The target is the GSKIP domain-containing protein from Pichia.

Target sequence: MSEVFCLKEYQFIVDNYTKLKYLEPLITKIELVKSDHSSSHLKVTWIEQVSERVFVDHEGWYVNPSEKYPTFEALAMKRSGGYHVKWGEALTERLNELDQLESD

Starting nanobody, numbered sequentially along the chain: QVQLQESGGGLVQPGGSLRLSCAASGSTDNIDIMGWYRQDPGKGRELVALIFKSGMEMYAGSVKGRFTISRDNAKNTVYLEMSSLKPEDTAVYYCNAVRFLRGGGLAGFWGQGTQVTVSS

The two are predicted to dock like this:
Amino acid sequence: MSEVFCLKEYQFIVDNYTKLKYLEPLITKIELVKSDHSSSHLKVTWIEQVSERVFVDHEGWYVNPSEKYPTFEALAMKRSGGYHVKWGEALTERLNELDQLESD
Amino acid sequence: QVQLQESGGGLVQPGGSLRLSCAASGSTDNIDIMGWYRQDPGKGRELVALIFKSGMEMYAGSVKGRFTISRDNAKNTVYLEMSSLKPEDTAVYYCNAVRFLRGGGLAGFWGQGTQVTVSS
């Protein structure tokens, strides 16, 4: 998987959790860390206030390369109990918001 | 897009059981989550249960242990098995489907609702 493709995947995730109000509370902080000399990655601070380096390749998303997940969300639900709990609440709020916008 | 049709609502006594069904039609290959919500008049819809494409399930605390969500992929149908029903479970129950969009948004689809009434 090319470095350009991985950077696009990373930026997509950063954009979701920094630009979409309903996703912002699920993660304390997320940054793309670009490197000239090693693999680029995401630096993710979970709501538990623990920071981890998150990578993507053709097999999936991971913190530990021996345990890869098909989506960032699947990884996040495994790594952060708070993300798992708040995800359902965030979805519900967004759906209710969209329903009100469509009614008038 | 996606059309959702609920069925199975009705009147039941406290402690009784009901099974709600939600048949999905249209562009169902792209649905990431299906679920059940319930609503009292004048309030927003409240989450009851979700089922993800992966098979993962989530429940509201008030229904955990009493309600079970499931999916029949061959019929594109999601079910809510409700047991040990209480008067506070009385509501209009809506089926919901969610598709995640490129760019981080989502599209939500709703059924017309089915009334569940739990009364002596």
């Amino acid at each position: 998987m090319s470095e350009v493709f991985c950077l696009k995947e990373y930026q997509f995730i950063v954009d979701n959790y920094t630009k979409l109000k309903y996703l912002e509370p699920l993660i304390t902080k997320i940054e793309l860390v670009k490197s000239d000399h090693s693999s680029s990655h995401l630096k993710v601070t979970w709501i538990e206030q623990v920071s981890e380096r998150v990578f993507v390749d053709h097999e999936g998303w991971y913190v530990n390369p021996s345990e890869k997940y098909p989506t960032f969300e699947a990884l996040a639900m495994k790594r952060s109990g708070g993300y798992h709990v708040k995800w359902g609440e965030a979805l519900t709020e967004r759906l209710n918001e969209l329903d009100q916008l469509e009614s008038d | 897009q996606v059309q959702l049709q609920e069925s199975g609502g009705g009147l039941v006594q406290p402690g009784g059981s009901l099974r709600l069904s939600c048949a999905a039609s249209g562009s169902t290959d792209n649905i990431d989550i299906m679920g059940w919500y319930r609503q009292d008049p004048g309030k927003g819809r409240e989450l009851v249960a979700l089922i993800f494409k992966s098979g993962m399930e989530m429940y509201a605390g008030s229904v955990k242990g009493r309600f079970t969500i499931s999916r029949d992929n061959a019929k594109n149908t999601v079910y809510l098995e409700m047991s040990s029903l209480k008067p506070e479970d009385t509501a209009v129950y809506y089926c919901n489907a969610v598709r995640f969009l490129r760019g981080g948004g989502l599209a939500g689809f709703w059924g017309q609702g089915t009334q569940v009434t739990v009364s002596s």

All structures and binding outcomes described here come from computation rather than measurement.

The first candidate carries F100L and L106H in the binder's CDR3 and is predicted to be damaging. In the starting design, Phe100 rests against target Trp87, and Leu106 against target Tyr22, Arg94 and Leu98. The candidate cannot be placed reliably on the target. Losing an aromatic ring or putting a polar one on a largely hydrophobic patch could each be responsible. The starting design remains the incumbent.

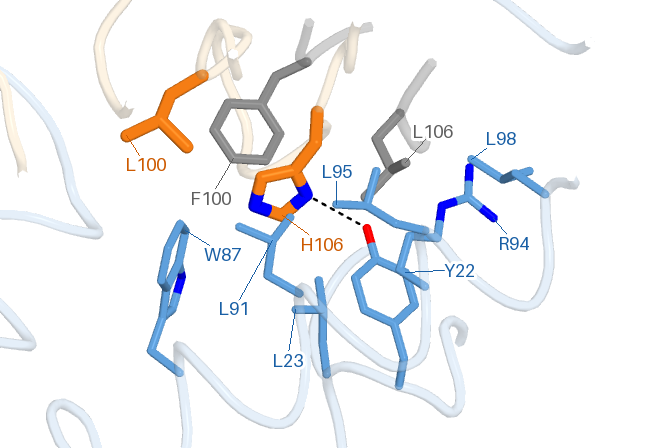
Binder replacements F100L and L106H near target Tyr22, Trp87, Arg94 and Leu98, with old side chains in gray, new ones in orange and target residues in blue. Dashes in these pictures mark polar contacts in a single prediction; some don't hold up in repeat predictions, and the text doesn't count them.

Pairing N96F with F100A, again in CDR3, is predicted to be damaging. Binder Asn96 only grazes target Leu95, and alanine at 100 removes the ring that meets target Trp87. No dependable binding mode emerges. Both candidates so far lose Phe100, which suggests that it matters, although neither changes it alone.

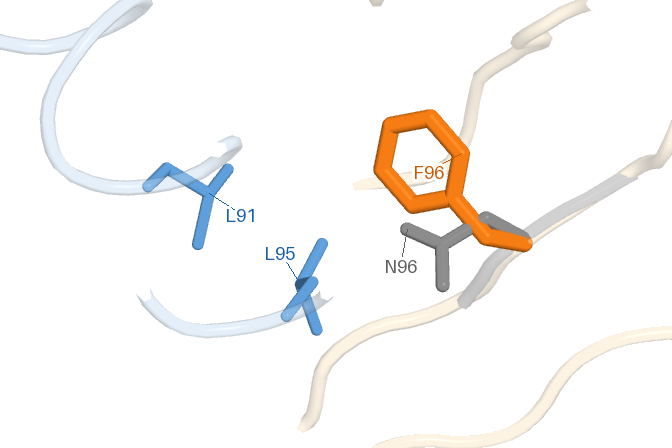
Binder N96F beside target Leu91 and Leu95, with the candidate overlaid on the incumbent's pose.

The replacements I33V in CDR1 and F52L in CDR2 are predicted to be advantageous. Binder Val33 keeps the contact with target Trp87, and Leu52 lies against target Met77 and Trp87 as phenylalanine did. Binder Leu50 now also reaches Trp87, so the smaller hydrophobic side chains may let CDR2 settle more closely around the indole. This candidate becomes the incumbent.

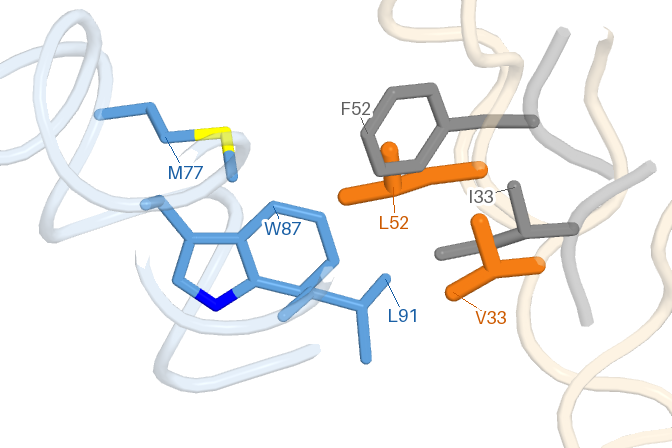
Binder I33V and F52L with target Met77, Trp87 and Leu91.

G103A with L106F is predicted to be damaging. In the incumbent, binder Gly103 skims target Phe12 and Leu20, while Leu106 sits against target Tyr22, Arg94 and Leu98. The candidate has no well-defined position on the target. Phenylalanine preserves hydrophobicity at 106, so its shape may be at fault, though alanine could also restrict the loop. Neither replacement is kept.

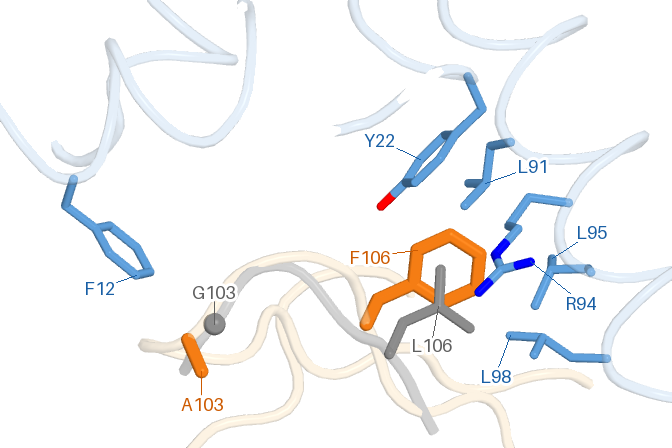
Binder G103A and L106F near target Phe12, Tyr22, Arg94 and Leu98.

The next candidate, L50I with G103V, is predicted to be tolerated, with essentially no change. Binder Ile50 meets target Trp87 just as leucine does. Val103 makes no lasting contact, giving up only glycine's marginal approach to target Phe12 and Leu20. Glycine thus appears dispensable at 103, which shifts suspicion for the preceding result toward L106F. The incumbent is unchanged.

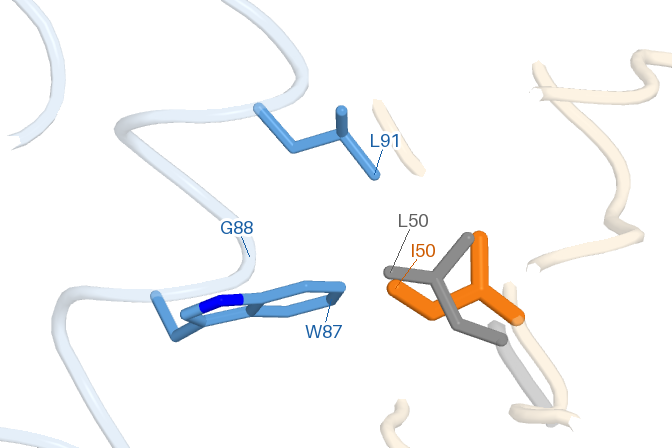
Binder L50I beside target Trp87, Gly88 and Leu91.

Combining V33D and V98I is predicted to be damaging. Binder Ile98 retains valine's contacts with target Leu91 and Leu95, but Asp33 only brushes target Trp87 and Leu91. Binder Leu50 and Leu52 both lose Trp87, and the salt bridge from binder Arg45 to target Asp99 disappears, although binder Phe100 gains target Leu91. A carboxylate is costly to bury among hydrophobic residues, making V33D the likelier cause.

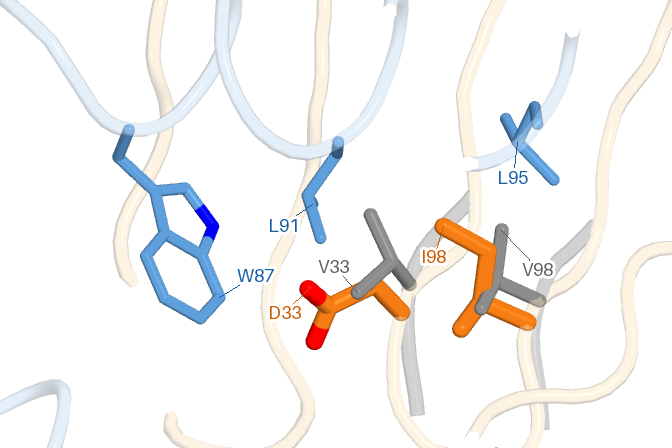
Binder V33D and V98I with target Trp87, Leu91 and Leu95.

M58L in CDR2, together with G108A in CDR3, is predicted to be advantageous. Binder Met58 spans target Met77, His84, Trp87 and Gly88, whereas leucine keeps His84 and Trp87. Ala108, like glycine, hardly reaches target Leu95, and binder Leu106 loses target Tyr22. The contacts do not explain the gain, though both new residues are less flexible than the old. Both pass into the new incumbent.

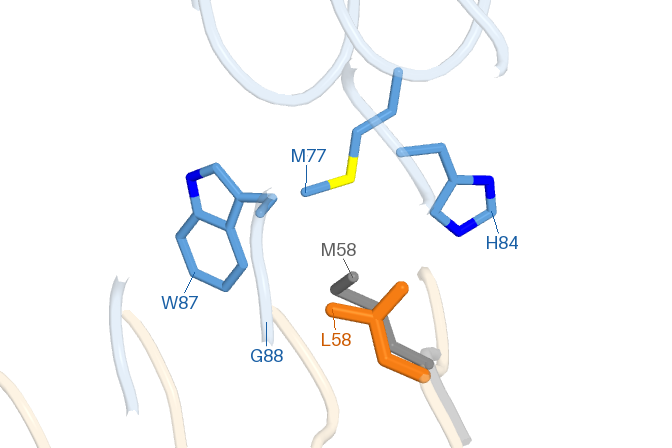
Binder M58L with target Met77, His84, Trp87 and Gly88.

For S54R with R102Q, the change is predicted to be severely damaging. Binder Ser54 lies at the edge of target Pro70 and Ala74, and Arg102 lightly touches target Phe12. The candidate yields no trustworthy complex. These faint contacts do not account for so large an effect, although moving a positive charge from CDR3 to a mostly nonpolar site opposite CDR2 may contribute.

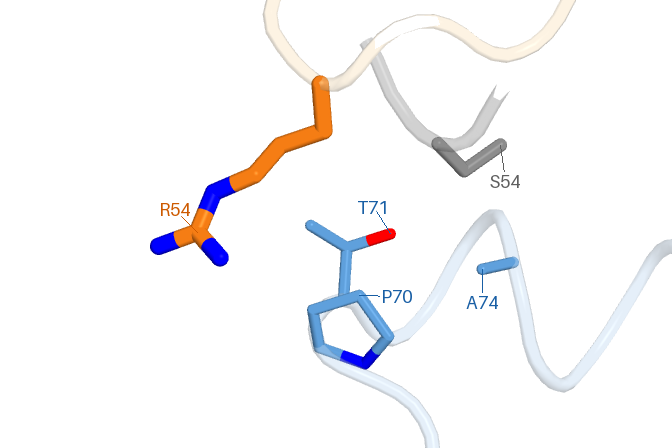
Binder S54R near target Pro70, Thr71 and Ala74.

G103Q combined with L106F is predicted to be strongly damaging. In the incumbent, binder Gly103 just reaches target Phe12 and Leu106 rests on target Leu98, but the candidate's placement is uncertain. Phenylalanine at 106 has now accompanied this result with different partners at 103, strengthening the inference that the ring fits poorly.

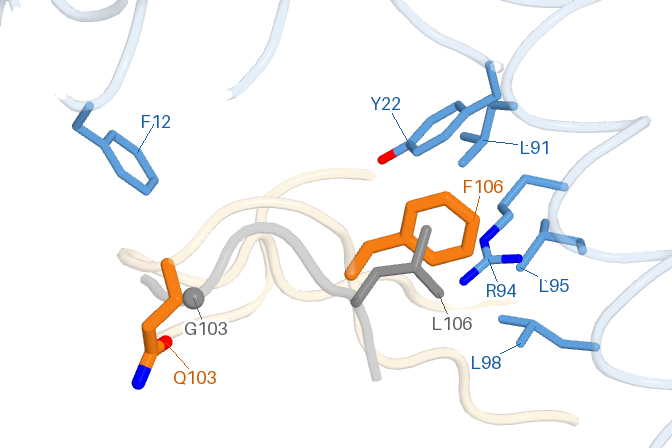
Binder G103Q and L106F near target Phe12, Tyr22 and Leu98, with the candidate overlaid on the incumbent's pose.

The pair V33L and G104S is predicted to be damaging. Binder Leu33 contacts target Trp87 and Leu91 as valine does. Gly104 passes close to target Asn16, Leu20 and Tyr22, while serine keeps only a light touch on Leu20. Such small differences leave the cause unclear; leucine may crowd its site, or serine may constrain the loop without adding useful packing.

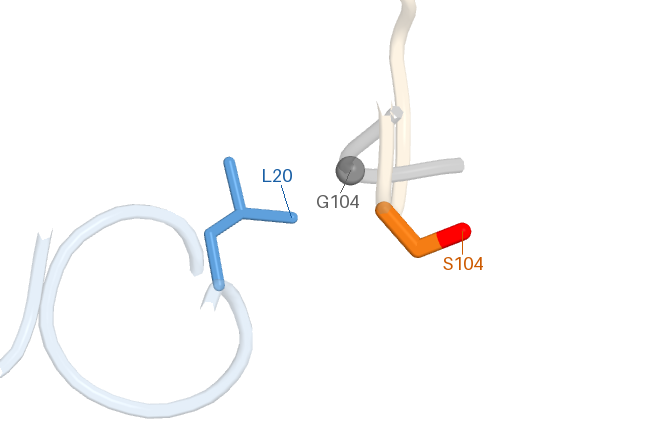
Binder G104S beside target Leu20, with the incumbent overlaid on the candidate's pose.

Introducing N96R and G104M is predicted to be damaging. Both nonetheless add contacts. Binder Arg96 lies along target Leu95 and forms a salt bridge with target Asp99, and Met104 packs against target Leu20 and Leu23, with a backbone hydrogen bond to target Arg94. Binder Met56 and Leu58 also gain target His84 and Gly88, respectively. However, binder framework Tyr37 loses its hydrogen bond to target Thr92 and its packing against Thr92 and Leu95, which plausibly outweighs the additions.

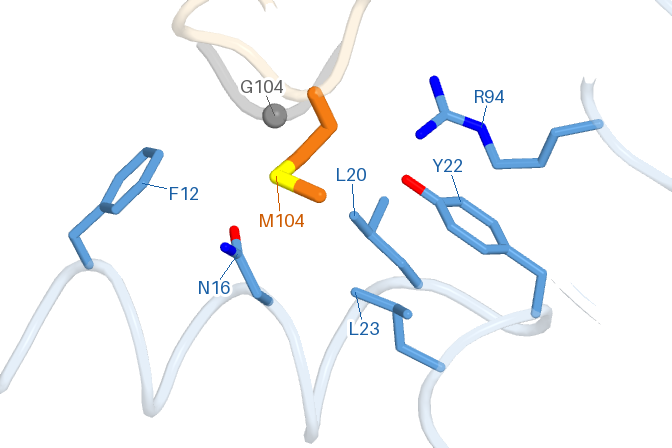
Binder G104M among target Phe12, Asn16, Leu20, Tyr22, Leu23 and Arg94.

A candidate bearing L58V and L106R is predicted to be severely damaging. Binder Leu58 ordinarily covers target His84 and Trp87, and Leu106 meets target Leu98; with the replacements, no convincing arrangement is found. Valine may be too short, while arginine brings charge to a hydrophobic contact near the target's own Arg94. Their effects cannot be separated.

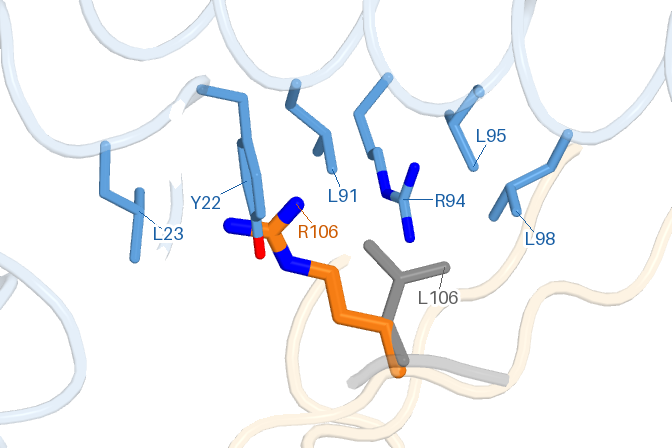
Binder L106R near target Tyr22, Arg94 and Leu98, with the candidate overlaid on the incumbent's pose.

L52N with L101A is predicted to be damaging. Binder Leu52 fits against target Met77 and Trp87, but asparagine retains only a glancing contact with Met77, and binder Leu58 also loses Trp87. Position 101 stays marginal to target Phe12, which binder Arg102 now engages. The likelier cause is the polar amide at 52, similar to leucine in size but poorly suited to these nonpolar neighbours.

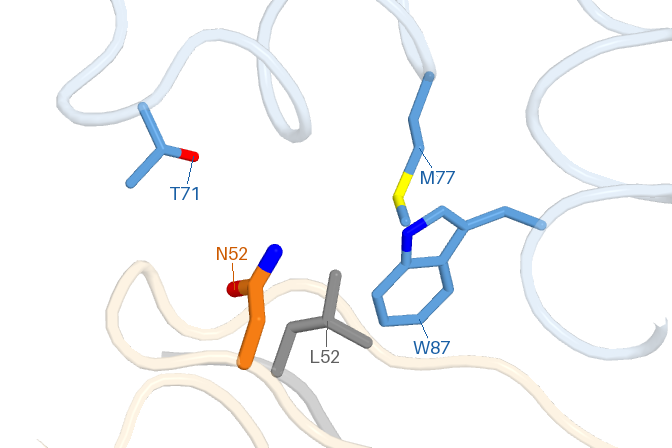
Binder L52N with target Thr71, Met77 and Trp87.

Restoring phenylalanine through L52F, alongside D29F in CDR1, is predicted to be damaging. Binder position 29 stays clear of the target with either residue. Phe52 still meets target Met77 and Trp87, but binder Leu58 loses Trp87, perhaps displaced by the larger ring. This agrees with the earlier gain involving F52L, though an effect of Phe29 is not excluded. The incumbent keeps Asp29 and Leu52.

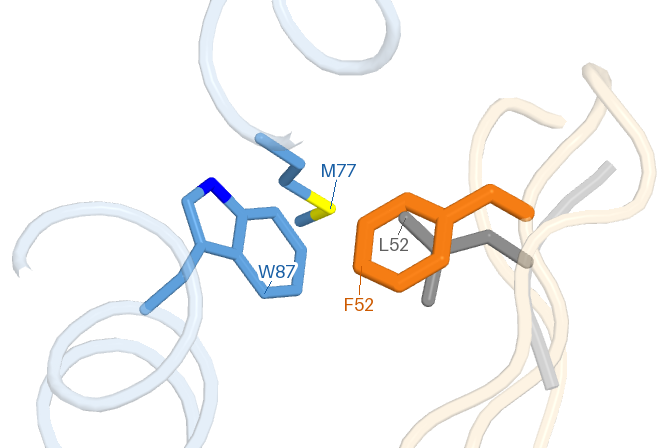
Binder L52F beside target Met77 and Trp87.

M56P and G104L together are predicted to be advantageous. Binder Pro56 keeps methionine's contact with target Met77 and adds Ala74, while binder Ser54 now packs against and hydrogen-bonds to target Thr71. Where Gly104 made only light contacts, leucine nestles among target Phe12, Asp15, Asn16, Lys19 and Leu20. Proline may stiffen the CDR2 turn, and leucine appears to fill a site different from the one methionine reached at 104. The pair shares the credit and enters the incumbent.

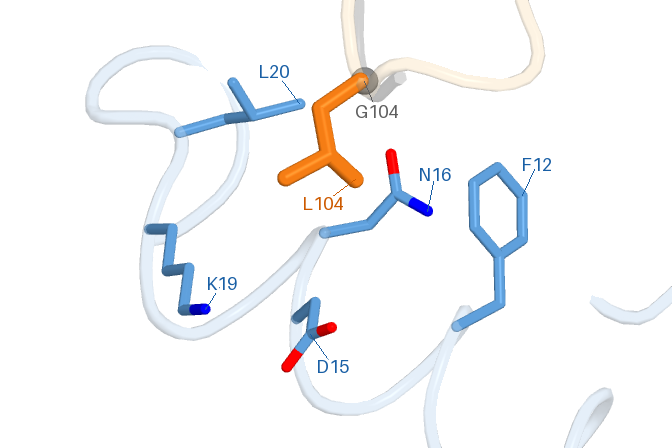
Binder G104L among target Phe12, Asp15, Asn16, Lys19 and Leu20.

The combination of S54M and G103S is predicted to be advantageous. Binder Met54 trades serine's hydrogen bond and packing with target Thr71 for nonpolar contact with target Pro70. Ser103, like glycine here, has no persistent target contact, but adjacent binder Arg102 gains a salt bridge to target Glu9 and packs against Phe12. Binder Val33 also regains target Trp87. Better packing at 54 or a repositioned CDR3 could explain the improvement, and both replacements are retained.

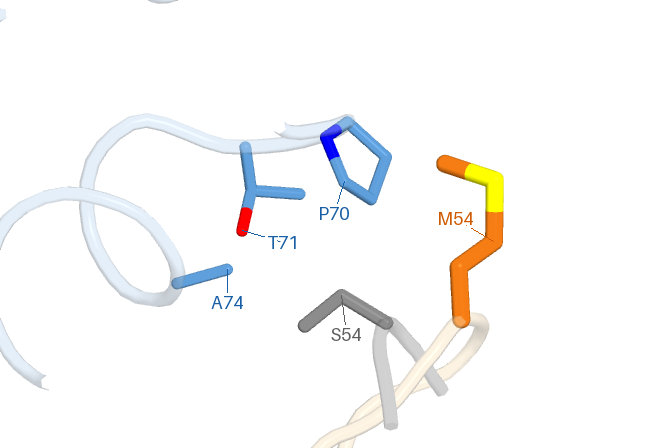
Binder S54M near target Pro70, Thr71 and Ala74.

This incumbent is the best design overall. It carries I33V, F52L, S54M, M56P, M58L, G103S, G104L and G108A, has a confidently modelled interface, and is predicted to bind far better than the starting nanobody.

Final sequence: QVQLQESGGGLVQPGGSLRLSCAASGSTDNIDVMGWYRQDPGKGRELVALILKMGPELYAGSVKGRFTISRDNAKNTVYLEMSSLKPEDTAVYYCNAVRFLRSLGLAAFWGQGTQVTVSS

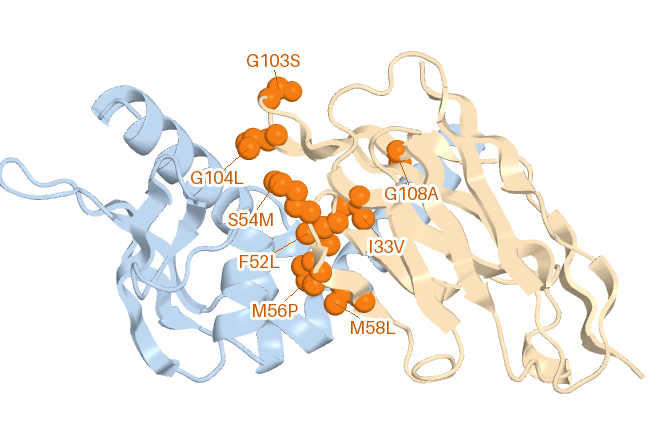
The final complex, with the target in pale blue, the binder in pale orange and side chains that differ from the start as orange spheres.

The predictions favor a hydrophobic cluster around helical target Trp87, built from binder Val33, Leu50 (or isoleucine), Leu52, Leu58 and Phe100, with Pro56 and Met54 extending the nonpolar surface over target Met77, Ala74 and Pro70. Further along the Trp87 helix, they favor preserving the binder's framework contacts: Tyr37 hydrogen-bonded to target Thr92, Leu47 against Gly88 and Thr92, Trp110 against Leu95, and Arg45 bonded to Asn96 and Asp99. In CDR3, they favor Val98 against target Leu95, Leu106 against Leu98, Leu104 near Phe12 and Asn16, and a positive side chain at 102 facing Glu9, while position 103 is more permissive.

Because the replacements come in pairs, individual preferences remain inferences. The predictions argue against charged or polar residues at binder positions 33 and 52, shrinking Phe100, aromatic or charged residues at 106, and new contacts gained at the expense of Tyr37.